# Reading a minibinder's interface with NifX

The target is NifX, a nitrogen fixation protein from Nostocales; the sequence shown may be one domain of it.

Target sequence: MKVAFTTSDGTHIDTHFGVAKEIDVYEVTKDGFNFVETLTFEGDLEEATHEDKITPKMEAILDCKIVYVKAIGKPVGNKLIKQGITLVRAQEYDKIPDILHVLVQSLNGDAPPLLRKALSEENKELVYAYDEE

Starting minibinder, 76 residues: SVEEEAKEVKEMYKRAKKRAKKIYKKAKKGEKLSLKEKIILFMLNALWPPMDNPIDDEDDVKELRNYLKYVEKLLN

Modelled complex:
């Protein structure tokens, strides 16, 4: 599964989605994680409207299942959630390698429901396998 | 009603975050977290955006309640 991070230094999730110039994308599996690409968004601050800047970013990450951001506006965040993306609010102490390690470790164990959902494209009820209800 | 159930789910989230304060504190200090503690923080940090938006769909309320029940079990 693809996991995206709004980062300016490749290590910390340090930017608001709306103003992020770079988004790092990783592939995460039970066997480990691999860097895929850095998505770049240039010229956004000087000439384009805010709406034009947001739409290309949203489209560029639609194949990602999990997106880590420092912050995101409610309307944009809601649109991403409706597309089935799991948004995660990063804390200041979070580091991308540490997060990726935890995700791989979770995939090899008893994965939490939100991670199971992120792996499933169609089977929401199976991912939630709720003996509780 | 869906509106009343949505309020209950948001209160569950607030309570879960309050109970997890020690874990957030450990993380901020740089102390080592167990996998269980890391999973609790992952769930709560991923549940923030749905909680920050209106919840007006019965299936969404049920889904979020189940996620919070999962977190509560880990916190116990």
């Amino acid at each position: 599964m693809k996991v995206a991070f709004t980062t300016s230094d490749g290590t910390h999730i340090d930017t608001h989605f709306g103003v992020a110039k770079e988004i790092d994308v990783y592939e995460v599996t039970k066997d480990g994680f691999n860097f895929v690409e850095t998505l770049t968004f240039e010229g956004d601050l000087e000439e384009a409207t805010h709406e034009d800047k947001i739409t290309p970013k949203m489209e560029a990450i639609l194949d990602c299942k999990i997106v880590y951001v420092k912050a995101i506006g409610k309307p944009v965040g809601n649109k991403l959630i409706k597309q089935g993306i799991t948004l995660v609010r990063a804390q200041e102490y979070d580091k991308i390698p540490d997060i990726l390690h935890v995700l791989v470790q979770s995939l090899n164990g008893d994965a939490p429901p939100l991670l199971r959902k992120a792996l499933s494209e169609e089977n929401k009820e199976l991912v939630y396998a709720y003996d509780e209800e | 009603s869906v509106e009343e159930e949505a309020k209950e789910v948001k209160e569950m989230y607030k309570r879960a975050k309050k109970r997890a304060k020690k874990i957030y504190k450990k993380a901020k200090k740089g102390e080592k977290l167990s996998l269980k503690e890391k999973i609790i923080l992952f769930m709560l940090n991923a549940l923030w955006p749905p909680m920050d938006n209106p919840i007006d769909d019965e299936d969404d309320v049920k889904e979020l309640r189940n996620y919070l029940k999962y977190v509560e079990k880990l916190l116990n």

The site on NifX includes a strand from Thr86 to Arg89, a loop carrying Gln91 and Tyr93, a helix bearing Lys74, and the helices and loop from Val102 to Lys117. All structures and binding outcomes here are computed, and none comes from an experiment.

Mutations are always in the binder, and the residues they touch belong to the target. Each trial builds on, and is compared with, the best design so far.

## Trial 1: Leucine in place of Ala27, phenylalanine of Leu35, valine of Glu63, glutamine of Tyr67

Ala27 touches target Tyr93, Leu35 meets Gln105, Glu63 pairs with Lys117, and Tyr67 rests on Pro113 and Leu114. Are these mutations likely to harm binding?

Result: Yes, they are predicted to be harmful. The binder shifts, Val63 trades the salt bridge for contact with target Tyr128, and Gln67 loses Pro113. Either loss could contribute. The starting design stays.

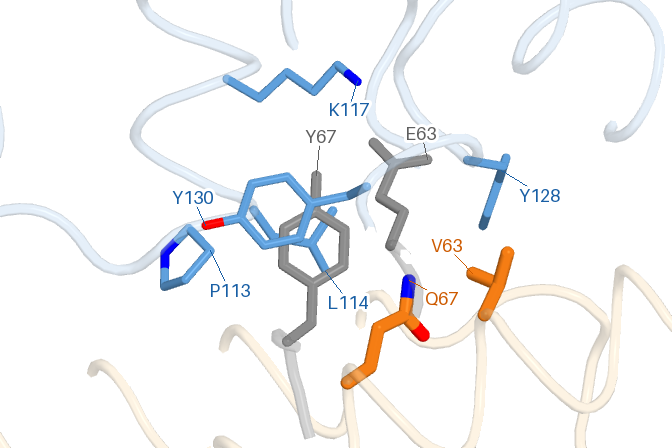
Glutamine in place of Tyr67 and valine of Glu63 near target Leu114 and Lys117, with old side chains gray, new ones orange and target residues blue. Throughout, dashed lines are the polar contacts of just the one model drawn; the text follows the consensus of the predictions, so the two can differ.

## Trial 2: Aspartate in place of Asn45, asparagine of Tyr67

Asn45 hydrogen-bonds to target Gln91 and, backbone to backbone, Arg89. Tyr67 lies against Pro113 and Leu114. Does this pair improve binding, or is it a liability?

Result: It greatly improves predicted binding, and both mutations carry forward. Asn67 keeps both neighbors and hydrogen-bonds to the Leu114 backbone, while binder Phe42 settles against target Tyr68, Leu103 and Leu115. These gains may outweigh placing Asp45, still bonded to Gln91, near the target's negative Asp94.

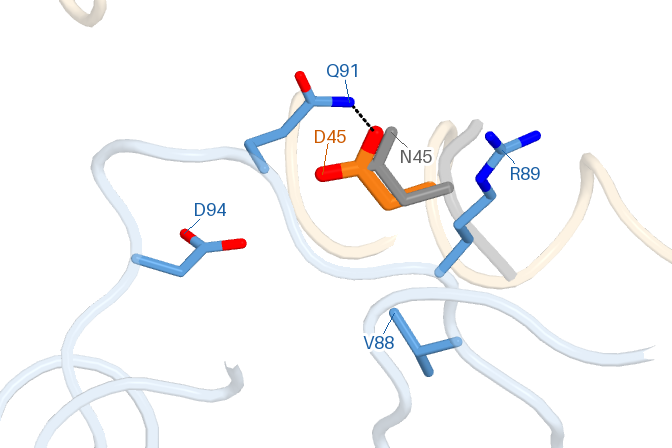
Aspartate in place of Asn45, with target Arg89, Gln91 and Asp94.

## Trial 3: Tryptophan in place of Tyr24, glutamine of Pro50 and Asp52, alanine of Asn67

Tyr24 grazes target Gln91 and Tyr93, Pro50 touches Ile81, Asp52 pairs with Lys74, and Asn67 bonds to Leu114. Is the binder likely to become stickier?

Result: No, it is predicted to be less sticky. Trp24 hydrogen-bonds to Tyr93, but losing the Lys74 salt bridge and the Leu114 bond probably costs more.

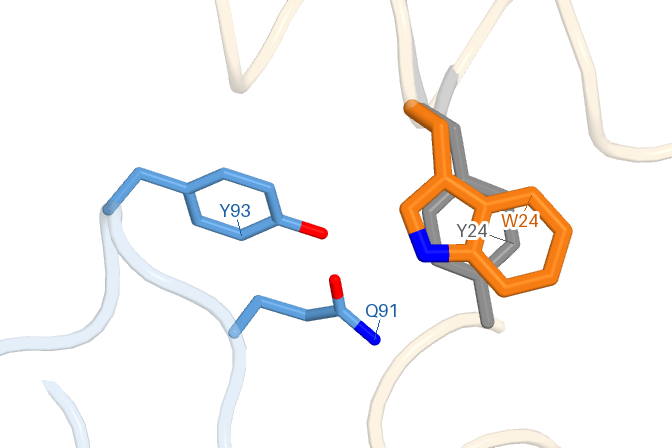
Tryptophan in place of Tyr24, with target Gln91 and Tyr93.

## Trial 4: Valine in place of Leu41, leucine of Phe42, asparagine of Ala46, arginine of Glu63

Leu41 brushes target Tyr93, Phe42 sits among Tyr68, Leu103, Leu114 and Leu115, Ala46 skims the strand, and Glu63 pairs with Lys117. Is this set likely to hurt?

Result: Yes, predicted binding is far worse, with no reliable placement of the binder. A smaller hydrophobic anchor or arginine facing a lysine could be responsible.

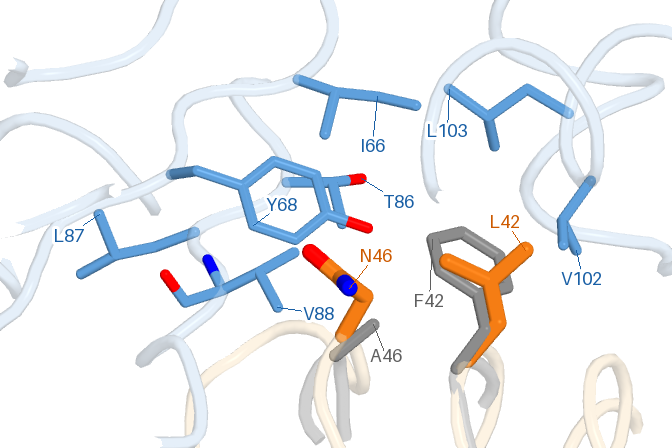
Leucine in place of Phe42 and asparagine of Ala46, overlaid on the earlier pose near target Tyr68, Val88 and Leu103.

## Trial 5: Histidine in place of Ile39, tryptophan of Ala46 and Tyr70, leucine of Asn67

Ile39 touches target Ser106, Ala46 lies by the strand, Asn67 bonds to Leu114, and Tyr70 covers Asp110 through Pro113. Are these mutations likely to be harmful?

Result: Yes, severely, according to the prediction, which finds no convincing bound arrangement. The tryptophans may be too bulky, and leucine's side chain cannot hydrogen-bond.

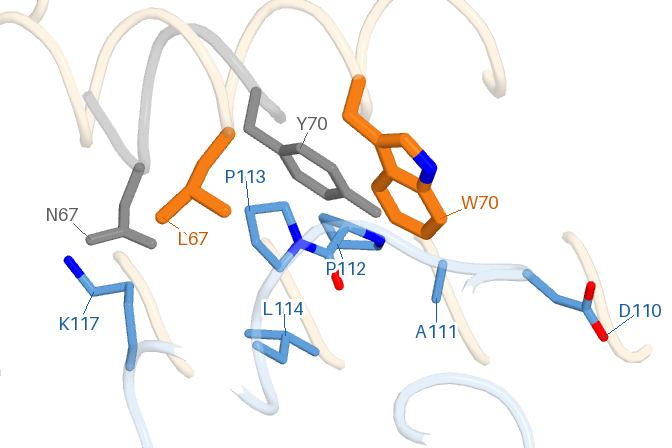
Tryptophan in place of Tyr70 and leucine of Asn67, with target Asp110 through Leu114.

## Trial 6: Histidine in place of Tyr24, methionine of Phe42

Tyr24 hardly reaches target Gln91 and Tyr93, whereas Phe42 nestles in the hydrophobic patch. Is this pair an improvement or a liability?

Result: It is a predicted liability. His24 rests on Tyr93, but Met42 retains only Leu103, suggesting that a flexible chain fills the patch less well than a phenyl ring.

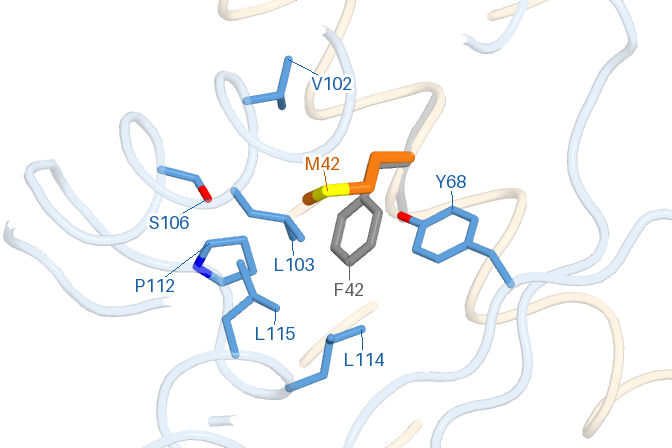
Methionine in place of Phe42, with target Tyr68, Leu103, Leu114 and Leu115.

## Trial 7: Asparagine in place of Asp45, leucine of Pro49, serine of Pro50, glutamate of Asn67

Asp45 bonds to target Gln91, Pro49 touches Leu87, Pro50 meets Ile81, and Asn67 bonds to Leu114. Does binding go down after these mutations?

Result: No, predicted binding stays about level, and the mutations are not kept. Asn45 regains the Arg89 backbone bond, Leu49 reaches Lys74, Gly77 and Ile81, and Ser50 nearly loses Ile81. Glu67 preserves the Leu114 bond, which may matter more than the residue supplying it.

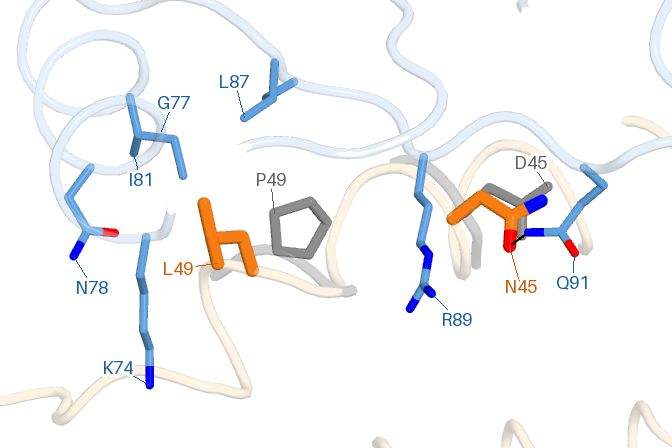
Asparagine in place of Asp45 and leucine of Pro49, with target Lys74, Ile81, Arg89 and Gln91.

## Trial 8: Phenylalanine in place of Leu41, histidine of Glu63

Leu41 grazes target Tyr93, and Glu63 forms a salt bridge with Lys117. Is this pair likely to make the binder stickier?

Result: No, it is modelled as far less sticky. Phe41 leans on Tyr93, but His63 finds no lasting partner. The binder shifts and also loses its Lys74 salt bridge, so weaker charge pairing is a plausible cause.

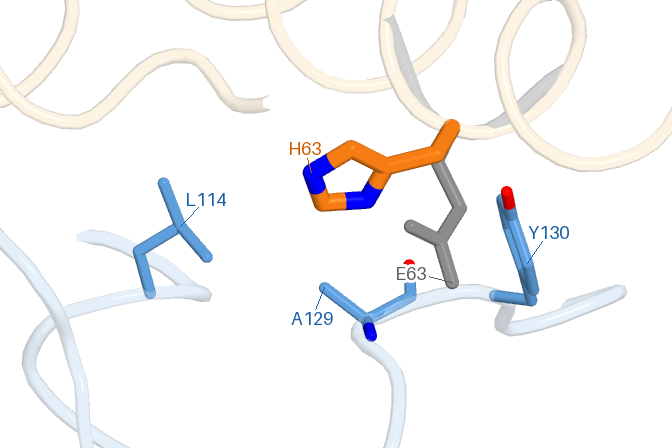
Histidine in place of Glu63, with the old binder overlaid on the new pose near target Leu114, Ala129 and Tyr130.

## Trial 9: Threonine in place of Tyr24, phenylalanine of Leu47, glutamate of Pro49, serine of Tyr70

Tyr24 and Leu47 touch the target only lightly. Pro49 meets Leu87, and Tyr70 lines the loop, bonding to the Asp110 backbone. Is this set likely to damage binding?

Result: Yes, the predicted damage is large, and no trustworthy complex emerges. Removing the Tyr70 ring is one suspect among four simultaneous changes.

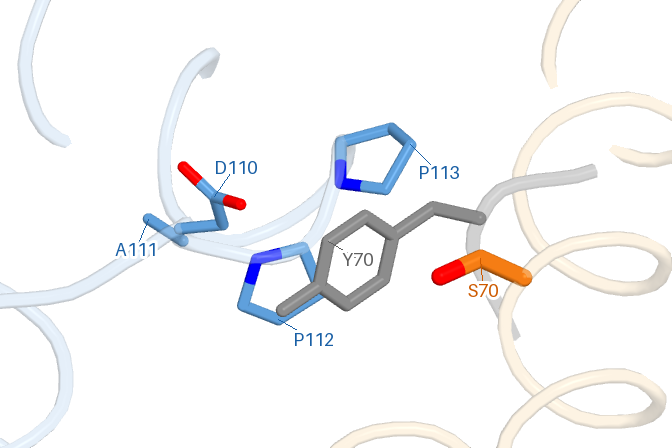
Serine in place of Tyr70, with target Asp110 through Pro113.

## Trial 10: Tyrosine in place of both Ile39 and Ala46

Ile39 contacts target Ser106, while Ala46 skims Thr86, Leu87, Val88 and Leu114. Do two tyrosines help or hinder?

Result: They greatly hinder predicted binding, leaving the binder's position uncertain. Every larger residue tried at position 46 accompanies such a failure, which suggests tight space, although none is tested alone.

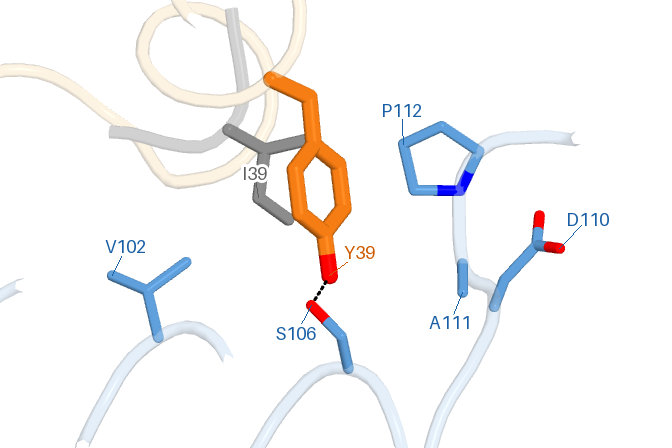
Tyrosine in place of Ile39, with target Val102, Ser106 and Pro112.

## Trial 11: Phenylalanine in place of Lys38, tyrosine of Phe42

Lys38 lies against target Val102, and Phe42 occupies the hydrophobic patch. Does binding fall after these mutations?

Result: Yes, predicted binding falls steeply. Phe38 keeps Val102, but Tyr42 touches Tyr68 and Pro112, leaving the leucines. Its hydroxyl may be poorly suited to their nonpolar surface. The Lys74 salt bridge also disappears.

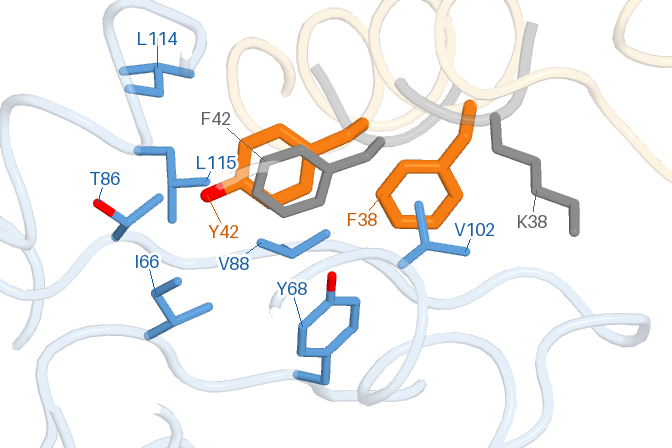
Tyrosine in place of Phe42 and phenylalanine of Lys38, with target Tyr68, Val102 and Leu114.

## Trial 12: Glutamine in place of Leu35, tyrosine of Asp52

Leu35 touches target Gln105, and Asp52 pairs with Lys74. Is a stickier binder likely?

Result: No, a less sticky one is predicted. Gln35 still meets Gln105, while Tyr52 makes a backbone hydrogen bond with Lys74, probably a poor substitute for opposite charges.

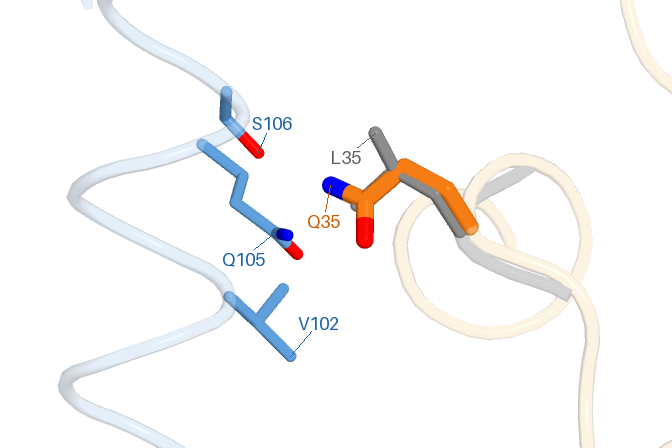
Glutamine in place of Leu35, with target Val102, Gln105 and Ser106.

## Trial 13: Tyrosine in place of Asp52, threonine of Asn67

Asp52 pairs with target Lys74, and Asn67 holds Pro113 and Leu114. Are these mutations likely to do harm?

Result: Yes, substantial harm is predicted. Tyr52 scarcely reaches Lys74, Thr67 touches Leu114 without the hydrogen bond, and binder Tyr70 releases Asp110. These polar losses probably add up.

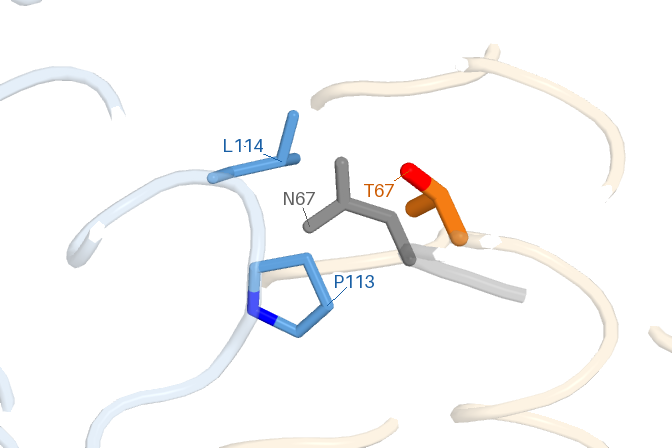
Threonine in place of Asn67, with target Pro113 and Leu114.

## Trial 14: Arginine in place of Tyr24, glutamate of Lys28 and Asp52, alanine of Pro49

Tyr24 brushes target Gln91 and Tyr93, Lys28 rests on Tyr93, Pro49 meets Leu87, and Asp52 pairs with Lys74. Does this set improve binding, or is it a liability?

Result: It improves predicted binding, and all four mutations carry forward. Arg24 lies against Gln91 and hydrogen-bonds to Tyr93, Glu28 keeps Tyr93, Ala49 adds Ile81, and Glu52 preserves the salt bridge. Binder Asp45 also gains the Arg89 backbone bond. The benefit may come from adding contacts while sparing the anchors.

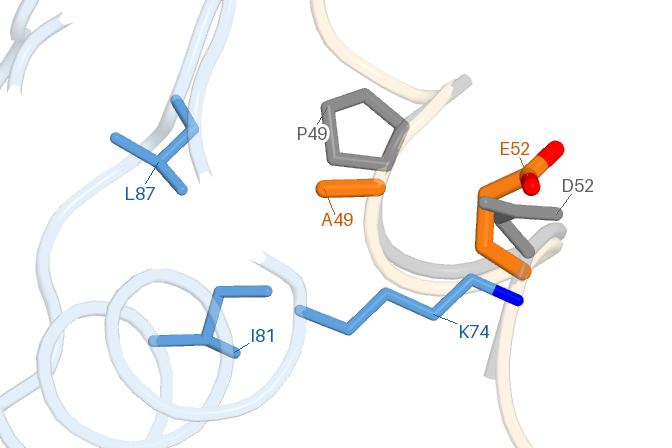
Alanine in place of Pro49 and glutamate of Asp52, with target Lys74, Ile81 and Leu87.

## Trial 15: Tyrosine in place of both Glu52 and Asn67

Glu52 pairs with target Lys74, and Asn67 bonds to the Leu114 backbone. Does binding go down?

Result: Yes, computed binding goes down. Both rings touch the same neighbors without the salt bridge or hydrogen bond, and binder Phe42 loses target Tyr68, Leu103 and Leu114. Bulk apparently cannot replace these polar links.

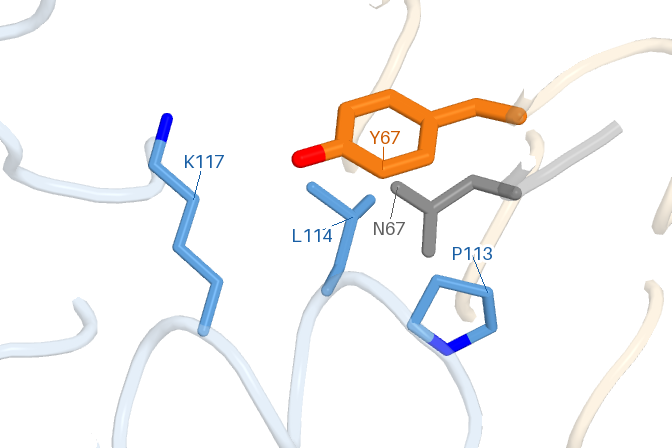
Tyrosine in place of Asn67, with target Pro113, Leu114 and Lys117.

## Trial 16: Alanine in place of Phe42, glycine of Asn67

Phe42 fills the target's hydrophobic patch, and Asn67 holds Pro113 and Leu114. Are smaller residues likely to make the binder stickier?

Result: No, it is expected to be far less sticky. Ala42 makes no stable contact and Gly67 only grazes Pro113, consistent with removing two anchors.

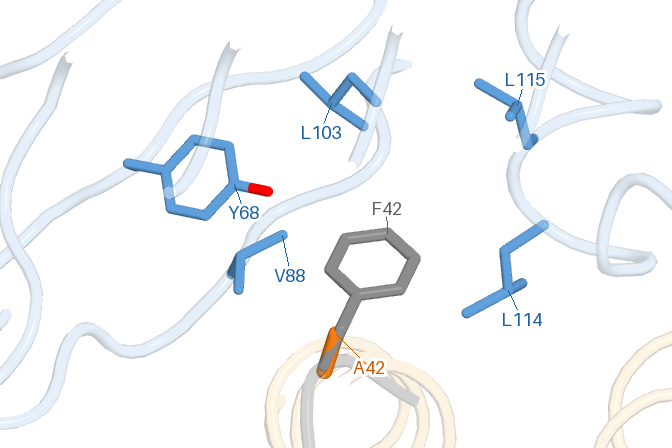
Alanine in place of Phe42, with target Tyr68, Leu103, Leu114 and Leu115.

## What NifX asks of a binder

The best design overall combines the mutations of trials 2 and 14: Arg24, Glu28, Asp45, Ala49, Glu52 and Asn67. Its interface is confidently modelled, and its predicted binding is far better than the starting design's.

Final sequence: SVEEEAKEVKEMYKRAKKRAKKIRKKAEKGEKLSLKEKIILFMLDALWAPMENPIDDEDDVKELRNNLKYVEKLLN

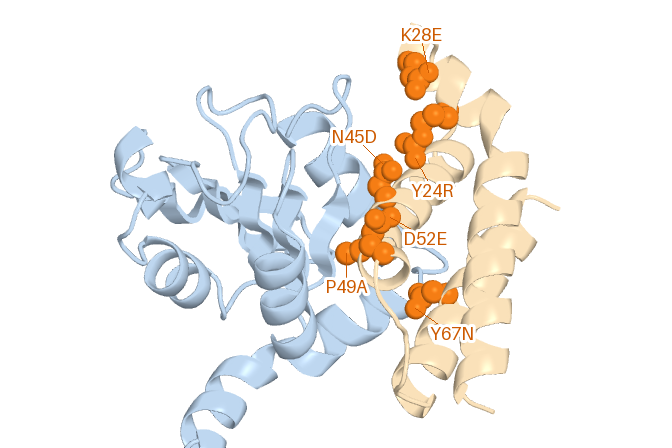
The final complex, with the target pale blue, the binder pale orange and side chains that differ from the start as orange spheres.

Because every trial changes several residues, individual preferences remain inferences. The predictions favor phenylalanine at binder position 42 against the target's hydrophobic patch, and tyrosine at 70 along the Asp110 loop. Position 67 suits a side chain that hydrogen-bonds to the target's Leu114 backbone, as asparagine and glutamate do. Acidic residues at 52 and 63 complement target Lys74 and Lys117, while Arg24 and Asp45 engage the target's Gln91 loop.

The predictions argue against enlarging binder Ala46, shrinking Phe42 or giving it a hydroxyl, replacing Tyr70, and trading salt bridges or the hydrogen bond at position 67 for bulk.